# A minibinder against a Plantactinospora STAS domain-containing protein

The starting design is a 72-residue minibinder that lays two helices against a mostly helical face of its target, a STAS domain-containing protein from Plantactinospora.

Target sequence: MVMTAGPLRVDVVERDRPSVTLRLAGDLAFDTSAQLLRAAERLLAEGYCRLRIDLAALRLCDSSGLSALIEVHHAARDAGGWMRPVGPSRPLLGLFARTGLDRVFLLDGTPVGDRATG

Starting design: NEIRKILIRSLKRLPELAKDIVKKNPEAREFLYEFFKDLFSELKKSPDLTDEDRKIIRKLRKEMKKIAKKSQ

Co-folded model of the target and the binder:
Amino acid sequence: MVMTAGPLRVDVVERDRPSVTLRLAGDLAFDTSAQLLRAAERLLAEGYCRLRIDLAALRLCDSSGLSALIEVHHAARDAGGWMRPVGPSRPLLGLFARTGLDRVFLLDGTPVGDRATG
Amino acid sequence: NEIRKILIRSLKRLPELAKDIVKKNPEAREFLYEFFKDLFSELKKSPDLTDEDRKIIRKLRKEMKKIAKKSQ
């Protein structure tokens, strides 16, 4: 089954050099993943190498979306920082766990999604 | 088509990441490949890919499949 992706919004909601928070809303998929990648690239070029990606309003993340998150992770680490997901839904946190990516995104820090609930 | 090229280039490091994941969590082995399989299929549909890009996609898919099927 192929799902048609809706739009994605990418908002910078907090800047605290060298940290920045991006809020994603909607669908992170094949046709929308470039929006995240371009926003991250701009922020990295501006000296923000510690990227918090707020996923609380993200409704869909398919393999294209996960690839984009992985690329942001690598780009942030290449710049000497990190990428951390913030507030993923329970289904998305489960996807991270099943793929093993929860450990990748959080190896250098504390799990964000699990800390609030224990 | 530029989106596809960006995604292909960004995925070059996926096999190394997948090897690390599977080493730490062998249960992710089949799920990782099945989850990314459709992306590889979608990427190769692009009419603007160079022969080099197509070779990269084939290599990535082959490596991911190998990682997913690593025998006991």

Binder helix 1 runs from Ile3, Ile6 and Leu7, which meet target Ala34, Leu37 and Phe30, to Leu17 and Ile21, which both reach target Val104. Between them, binder Arg13 forms a salt bridge with target Asp78. Helix 2 sets Phe31, Phe35 and Phe36 against the target surface around Leu66 and Leu95. All structures and binding outcomes here come from prediction rather than measurement.

## Helix 1 at target Leu37 and the helix 2 phenylalanines

I6F yields a binder predicted to grip the target about as firmly as the starting design, which remains the running best. Both isoleucine and phenylalanine rest on target Leu37, so the larger side chain finds no new partner.

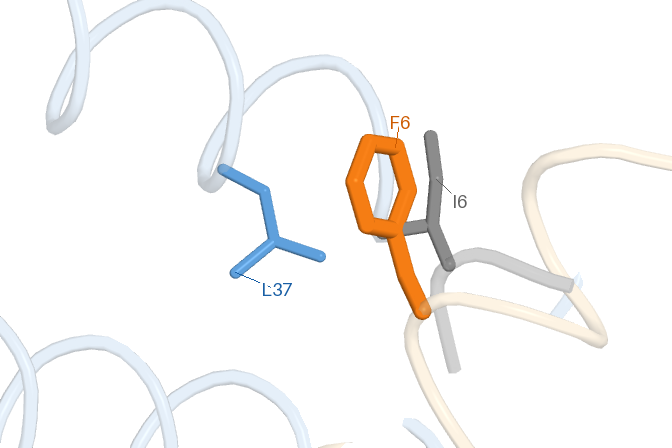
I6F beside target Leu37, with the old side chain in gray, the new one in orange and the target in blue. Dashes in these pictures mark polar contacts in a single prediction; the text follows the consensus of the predictions, so the two can differ.

The next mutant, F36E, is modelled as a looser binder than the running best. Binder Phe36 lies against target Leu66, Ser67 and Ile70, whereas the glutamate cannot be placed reliably. A charge is probably costly on this largely nonpolar patch.

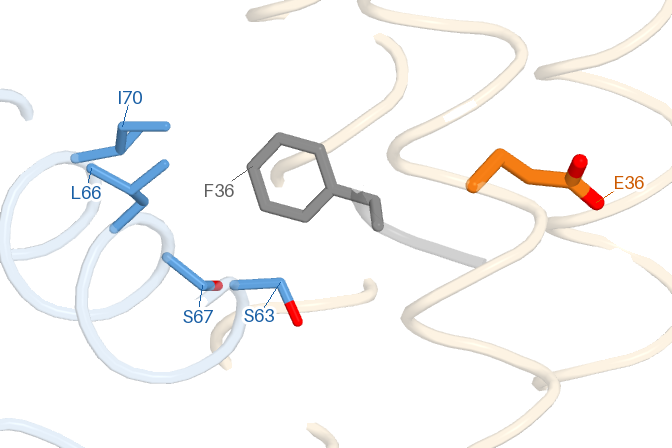
F36E with target Ser63, Leu66, Ser67 and Ile70.

With F35K, the predicted interface is worse than that of the running best. Binder Phe35 spans target Asp62, Ser63, Leu66 and Leu95. Lysine could in principle pair with the aspartate, but its position is uncertain, and it probably covers the leucines less well than a ring.

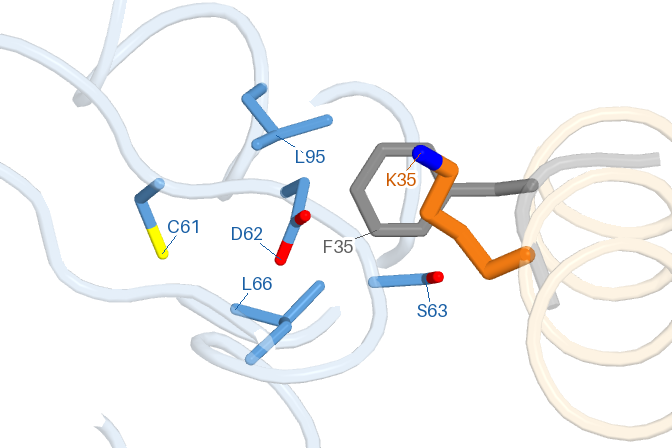
F35K laid onto the earlier design's pose, with target Cys61, Asp62, Ser63, Leu66 and Leu95.

F36Q hurts predicted binding. The glutamine has no dependable placement where the phenylalanine meets target Leu66, Ser67 and Ile70. Because glutamine is neutral, charge alone seems unlikely to explain the earlier glutamate result.

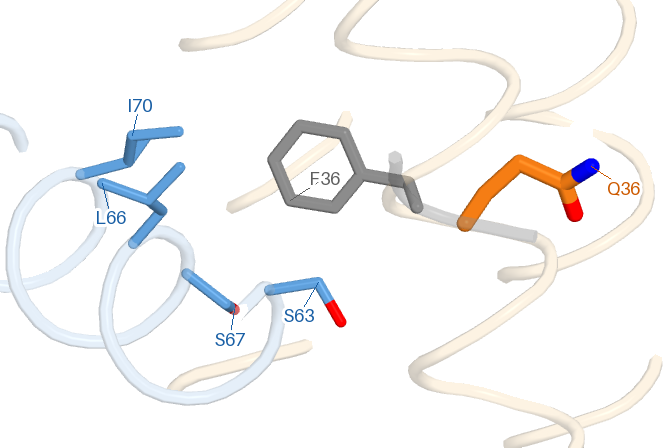
F36Q with target Ser63, Leu66, Ser67 and Ile70.

F31L and L39I together yield a binder expected to hold the target less firmly than the running best. Binder Phe31 covers target Leu95, Arg98 and Thr99, while binder Leu39 meets target Ser63 and Ser64. Neither replacement is placed with confidence. Both are still hydrophobic, which suggests that shape matters, though either swap could be responsible.

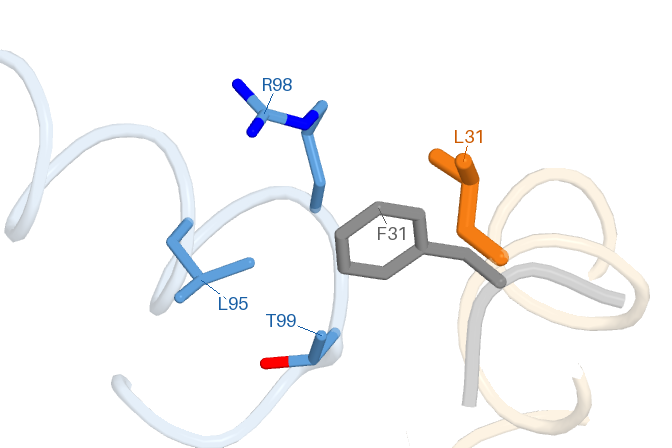
F31L with target Leu95, Arg98 and Thr99.

F36V is computed to be a looser binder than the running best, with the valine's position unresolved. Valine is nonpolar but probably too short to cover target Leu66, Ser67 and Ile70. Taken with glutamate and glutamine, it points to a need for hydrophobic bulk at binder position 36.

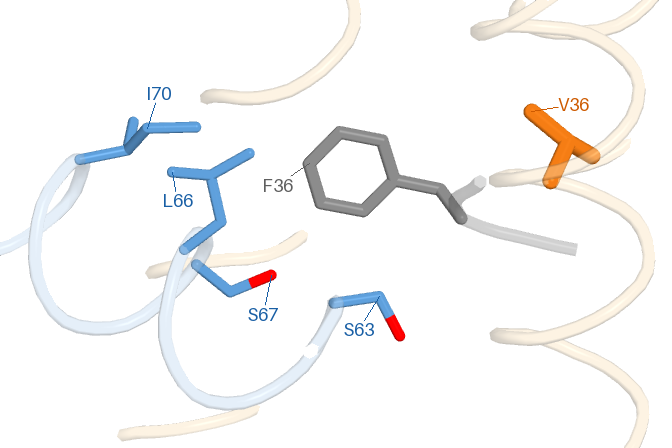
F36V laid onto the earlier design's pose, with target Ser63, Leu66, Ser67 and Ile70.

## The binder loop and the surface around target Phe30

For L49A, the predicted interface is better than that of the starting design, and this mutant becomes the running best. Position 49 sits in a binder loop, where neither side chain keeps steady contact with the target. Elsewhere, target Phe30 gains contact with binder Ile3 and loses it with binder Glu42. The binder may sit a little differently, but the contacts give no direct explanation.

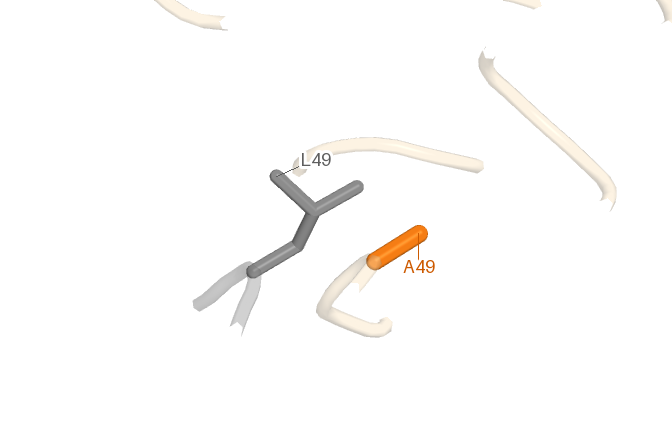
L49A, with no target residue near enough to be drawn.

E42N neither helps nor hurts predicted binding appreciably and is not kept. Glu42, on binder helix 2, now only grazes target Met1, and asparagine has no lasting partner, so there seems little to lose.

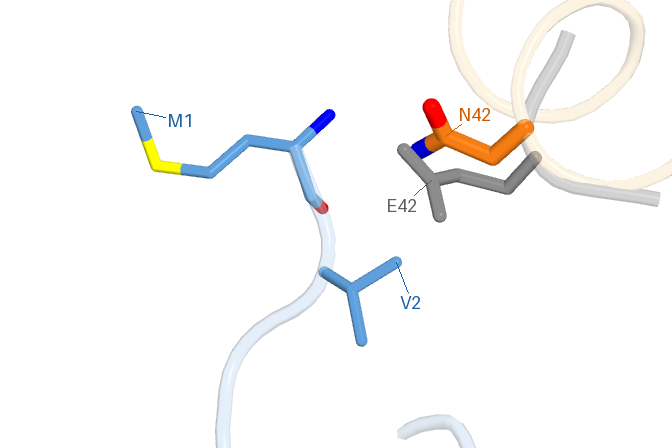
E42N with target Met1 and Val2.

L7Y with L39S yields a binder predicted to grip far less firmly than the running best. Binder Leu7 leans on target Phe30, and binder Leu39 on target Ser63 and Ser64. Neither new side chain can be located reliably. Tyrosine may crowd its site and serine may leave a gap, but their effects cannot be separated.

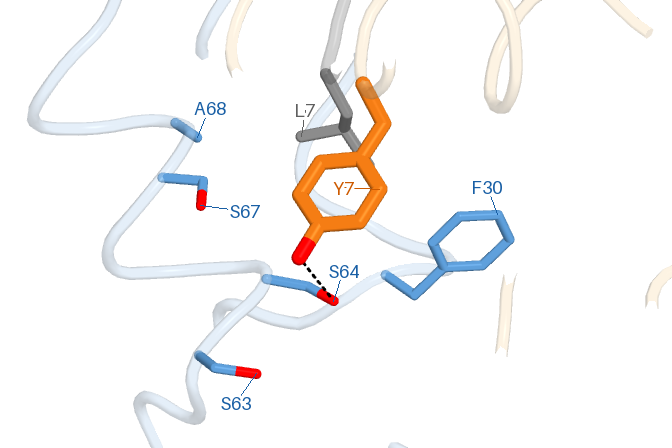
L7Y with target Phe30, Ser63, Ser64, Ser67 and Ala68.

## The target's Val104 patch and its serines

The mutant carrying L17V and E42N is modelled as a looser binder than the running best. Binder Leu17 sits against target Ile70 and Val104, while the shorter valine merely brushes target Ile70, His74 and Leu101. Binder Ile21 also loses target Val104, and binder Ser10 loses a hydrogen bond to the backbone of target Ser67. Binder Asn42 again has no steady partner, and since E42N alone changes little, L17V is the likelier cause.

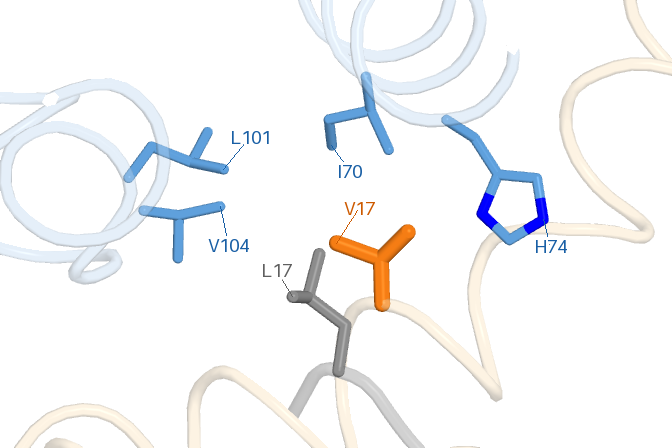
L17V with target Ile70, His74, Leu101 and Val104.

With I21N, the predicted interface is far worse than that of the running best. Binder Ile21 fits against target Gly100 and Val104, and the asparagine has no well-defined position. Glycine allows a close approach and valine offers a nonpolar surface, a setting that probably suits a polar amide poorly.

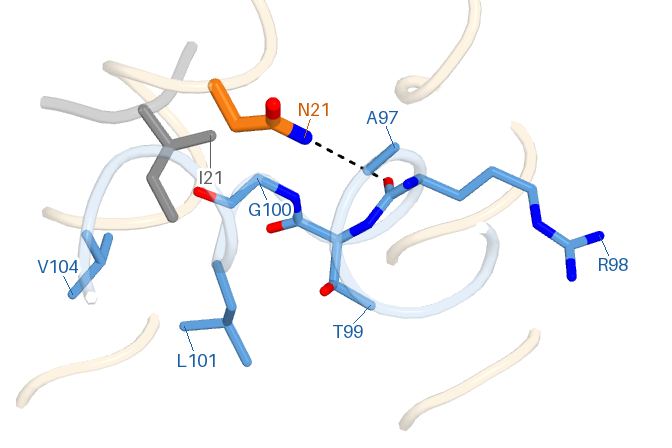
I21N with target Ala97, Arg98, Thr99, Gly100, Leu101 and Val104.

L39K hurts computed binding. Lysine keeps the leucine's contacts with target Ser63 and Ser64 and adds a hydrogen bond to the latter, but binder Ser10 loses its hydrogen bond to target Ser67. The new bond may not repay that loss and the cost of drawing a charge out of water.

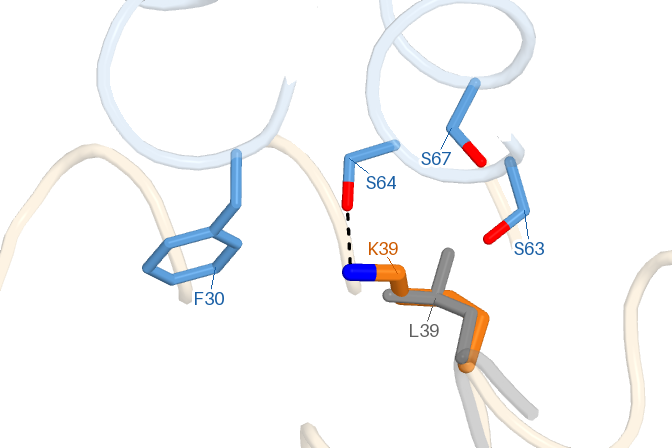
L39K with target Phe30, Ser63, Ser64 and Ser67.

L17F gives a binder expected to grip less firmly than the running best. The ring finds no clear placement where leucine meets target Ile70 and Val104. With the valine mutant also faring worse, this site appears to prefer leucine's size and shape.

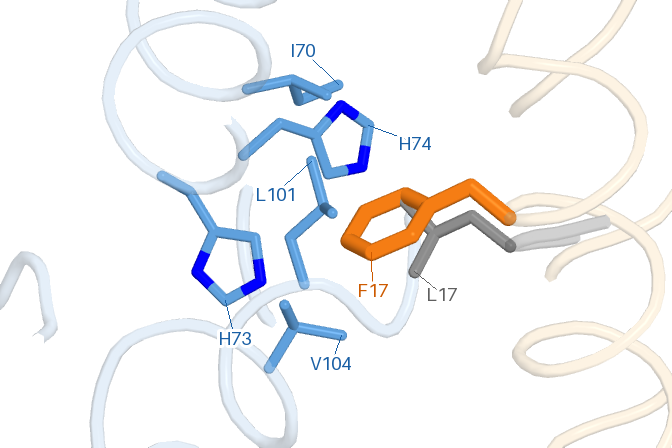
L17F with target Ile70, His73, His74, Leu101 and Val104.

L39Y is predicted to be a looser binder than the running best. Tyrosine retains target Ser63 and Ser64 and also reaches target Ser67. However, binder Ser10 loses its hydrogen bond to that serine, and binder Ile3 leaves target Phe30. As with lysine, a longer side chain here seems to disturb helix 1.

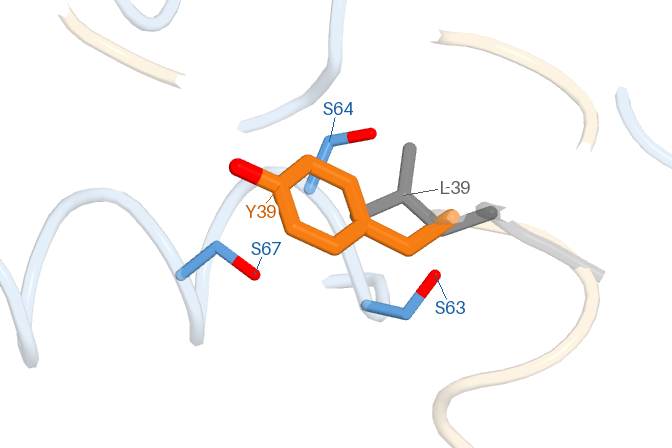
L39Y with target Ser63, Ser64 and Ser67.

## The ends of helix 2 and the start of helix 1

For R29G, the predicted interface is better, and the swap joins L49A in the running best. Neither arginine nor glycine at this helix 2 position keeps contact with the target, and binder Leu39 loses its contact with target Ser64. Glycine usually destabilizes a helix, and the contacts do not explain the gain.

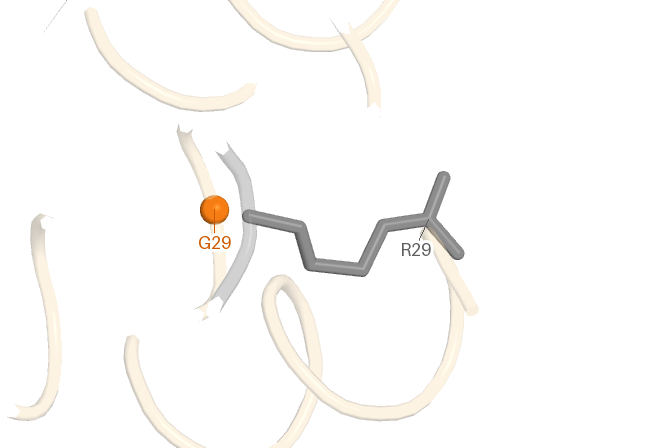
R29G, with no target residue near enough to be drawn.

I3N together with I6F helps predicted binding, and both enter the running best. Where binder Ile3 touches only target Phe30, Asn3 also meets target Asp31 and hydrogen bonds to the backbone of target Ser33 and Ala34. Backbone groups at the start of a helix often lack partners, which suits an amide side chain. Binder Ile6 by now only skims target Leu37, whereas Phe6 lies across target Ala34, Leu37 and Glu41.

Nearby, binder Glu2 gains contact with target Ala34 and Arg38, and binder Arg9 forms a salt bridge with target Glu41. I6F alone makes little difference in the starting design, but I3N is not tested alone, so the credit goes to the pair.

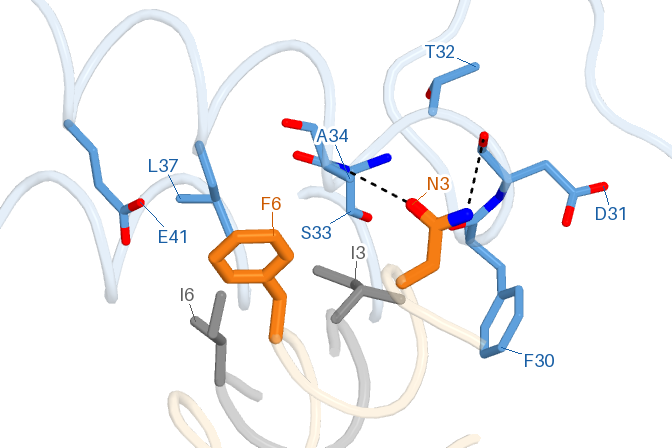
I3N and I6F with target Phe30, Asp31, Thr32, Ser33, Ala34, Leu37 and Glu41.

E42N, in this new background, yields a binder modelled to grip about as firmly as the running best, and it is not carried forward. Neither side chain holds a target contact. Binder Ser10 gains a hydrogen bond to target Ser67 without evident benefit.

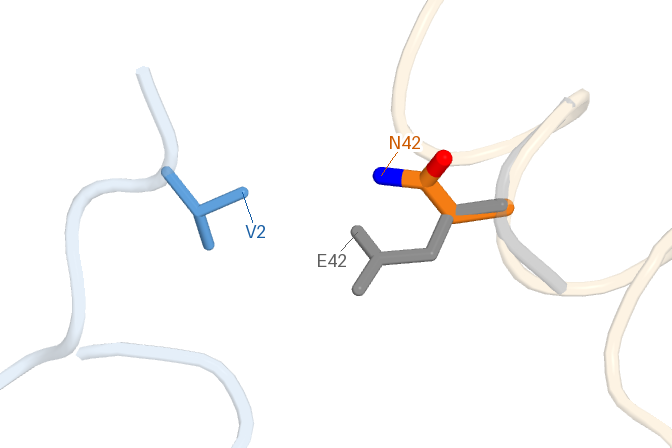
E42N with target Val2.

A28K is computed to be about as tight a binder as the running best, so alanine stays. Binder Ala28 rests on target Thr99, while lysine instead hydrogen bonds to the backbone of target Ala97, apparently an even trade.

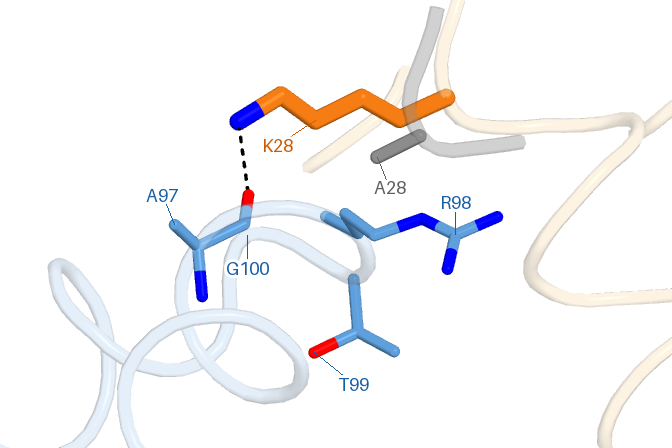
A28K with target Ala97, Arg98, Thr99 and Gly100.

With N3K and F31D, the predicted interface is far worse than that of the running best. Binder Lys3 still touches target Phe30 and Asp31, making a salt bridge and a backbone hydrogen bond with the aspartate, but it gives up the bonds to target Ser33 and Ala34. Binder Asp31 forms a salt bridge with target Arg98 but lacks the ring's contacts with target Leu95 and Thr99.

Binder Glu2 also loses target Ala34 and Arg38, salt bridge included, although binder Phe36 gains target Ile70. The new charge pairs seem a poor exchange for what is lost, though neither swap can be blamed alone.

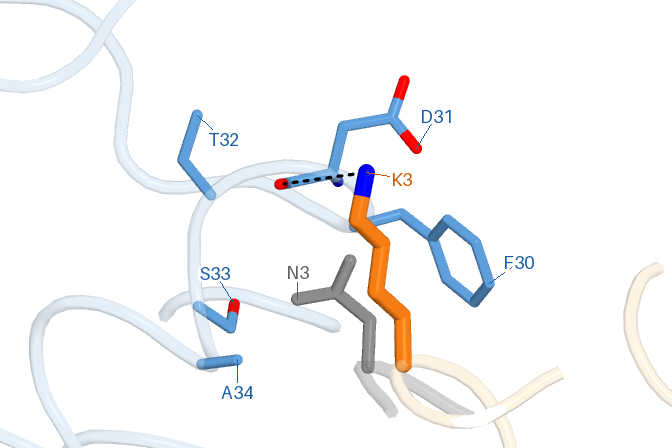
N3K with target Phe30, Asp31, Thr32, Ser33 and Ala34.

## The whole interface

The best design overall carries I3N, I6F, R29G and L49A. It is predicted to bind far better than the starting design, and its interface is modelled with confidence.

Final design: NENRKFLIRSLKRLPELAKDIVKKNPEAGEFLYEFFKDLFSELKKSPDATDEDRKIIRKLRKEMKKIAKKSQ

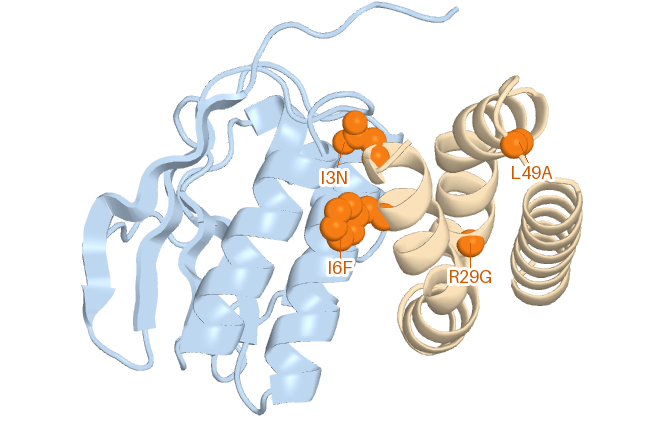
The final complex, with the target in pale blue, the binder in pale orange and the side chains that differ from the start as orange spheres.

The predictions favor a hydrophobic core with closely fitted side chains. On binder helix 2, that means Phe35 and Phe36 against target Leu66, and Leu39 beside target Ser63. On helix 1, it means Leu17 and Ile21 around target Val104. Binder Leu7 and Phe31 also look worth keeping, although they are changed only in double mutants.

At the start of helix 1, the predictions favor Asn3 and Phe6 together, with the amide bonding to the target backbone and the ring covering target Leu37. Binder Glu2, Arg9 and Arg13 supply salt bridges along the same helix. Away from the contacts, binder Gly29 and Ala49 are favored for unclear reasons, while Lys28 and Asn42 are tolerated.

The swaps to avoid, on these predictions, are polar or charged residues at binder positions 21, 35 and 36, a small side chain at 36, a change of size at 17, and lysine or tyrosine at 39. An added hydrogen bond or salt bridge is no assurance of better predicted binding when existing contacts are given up for it.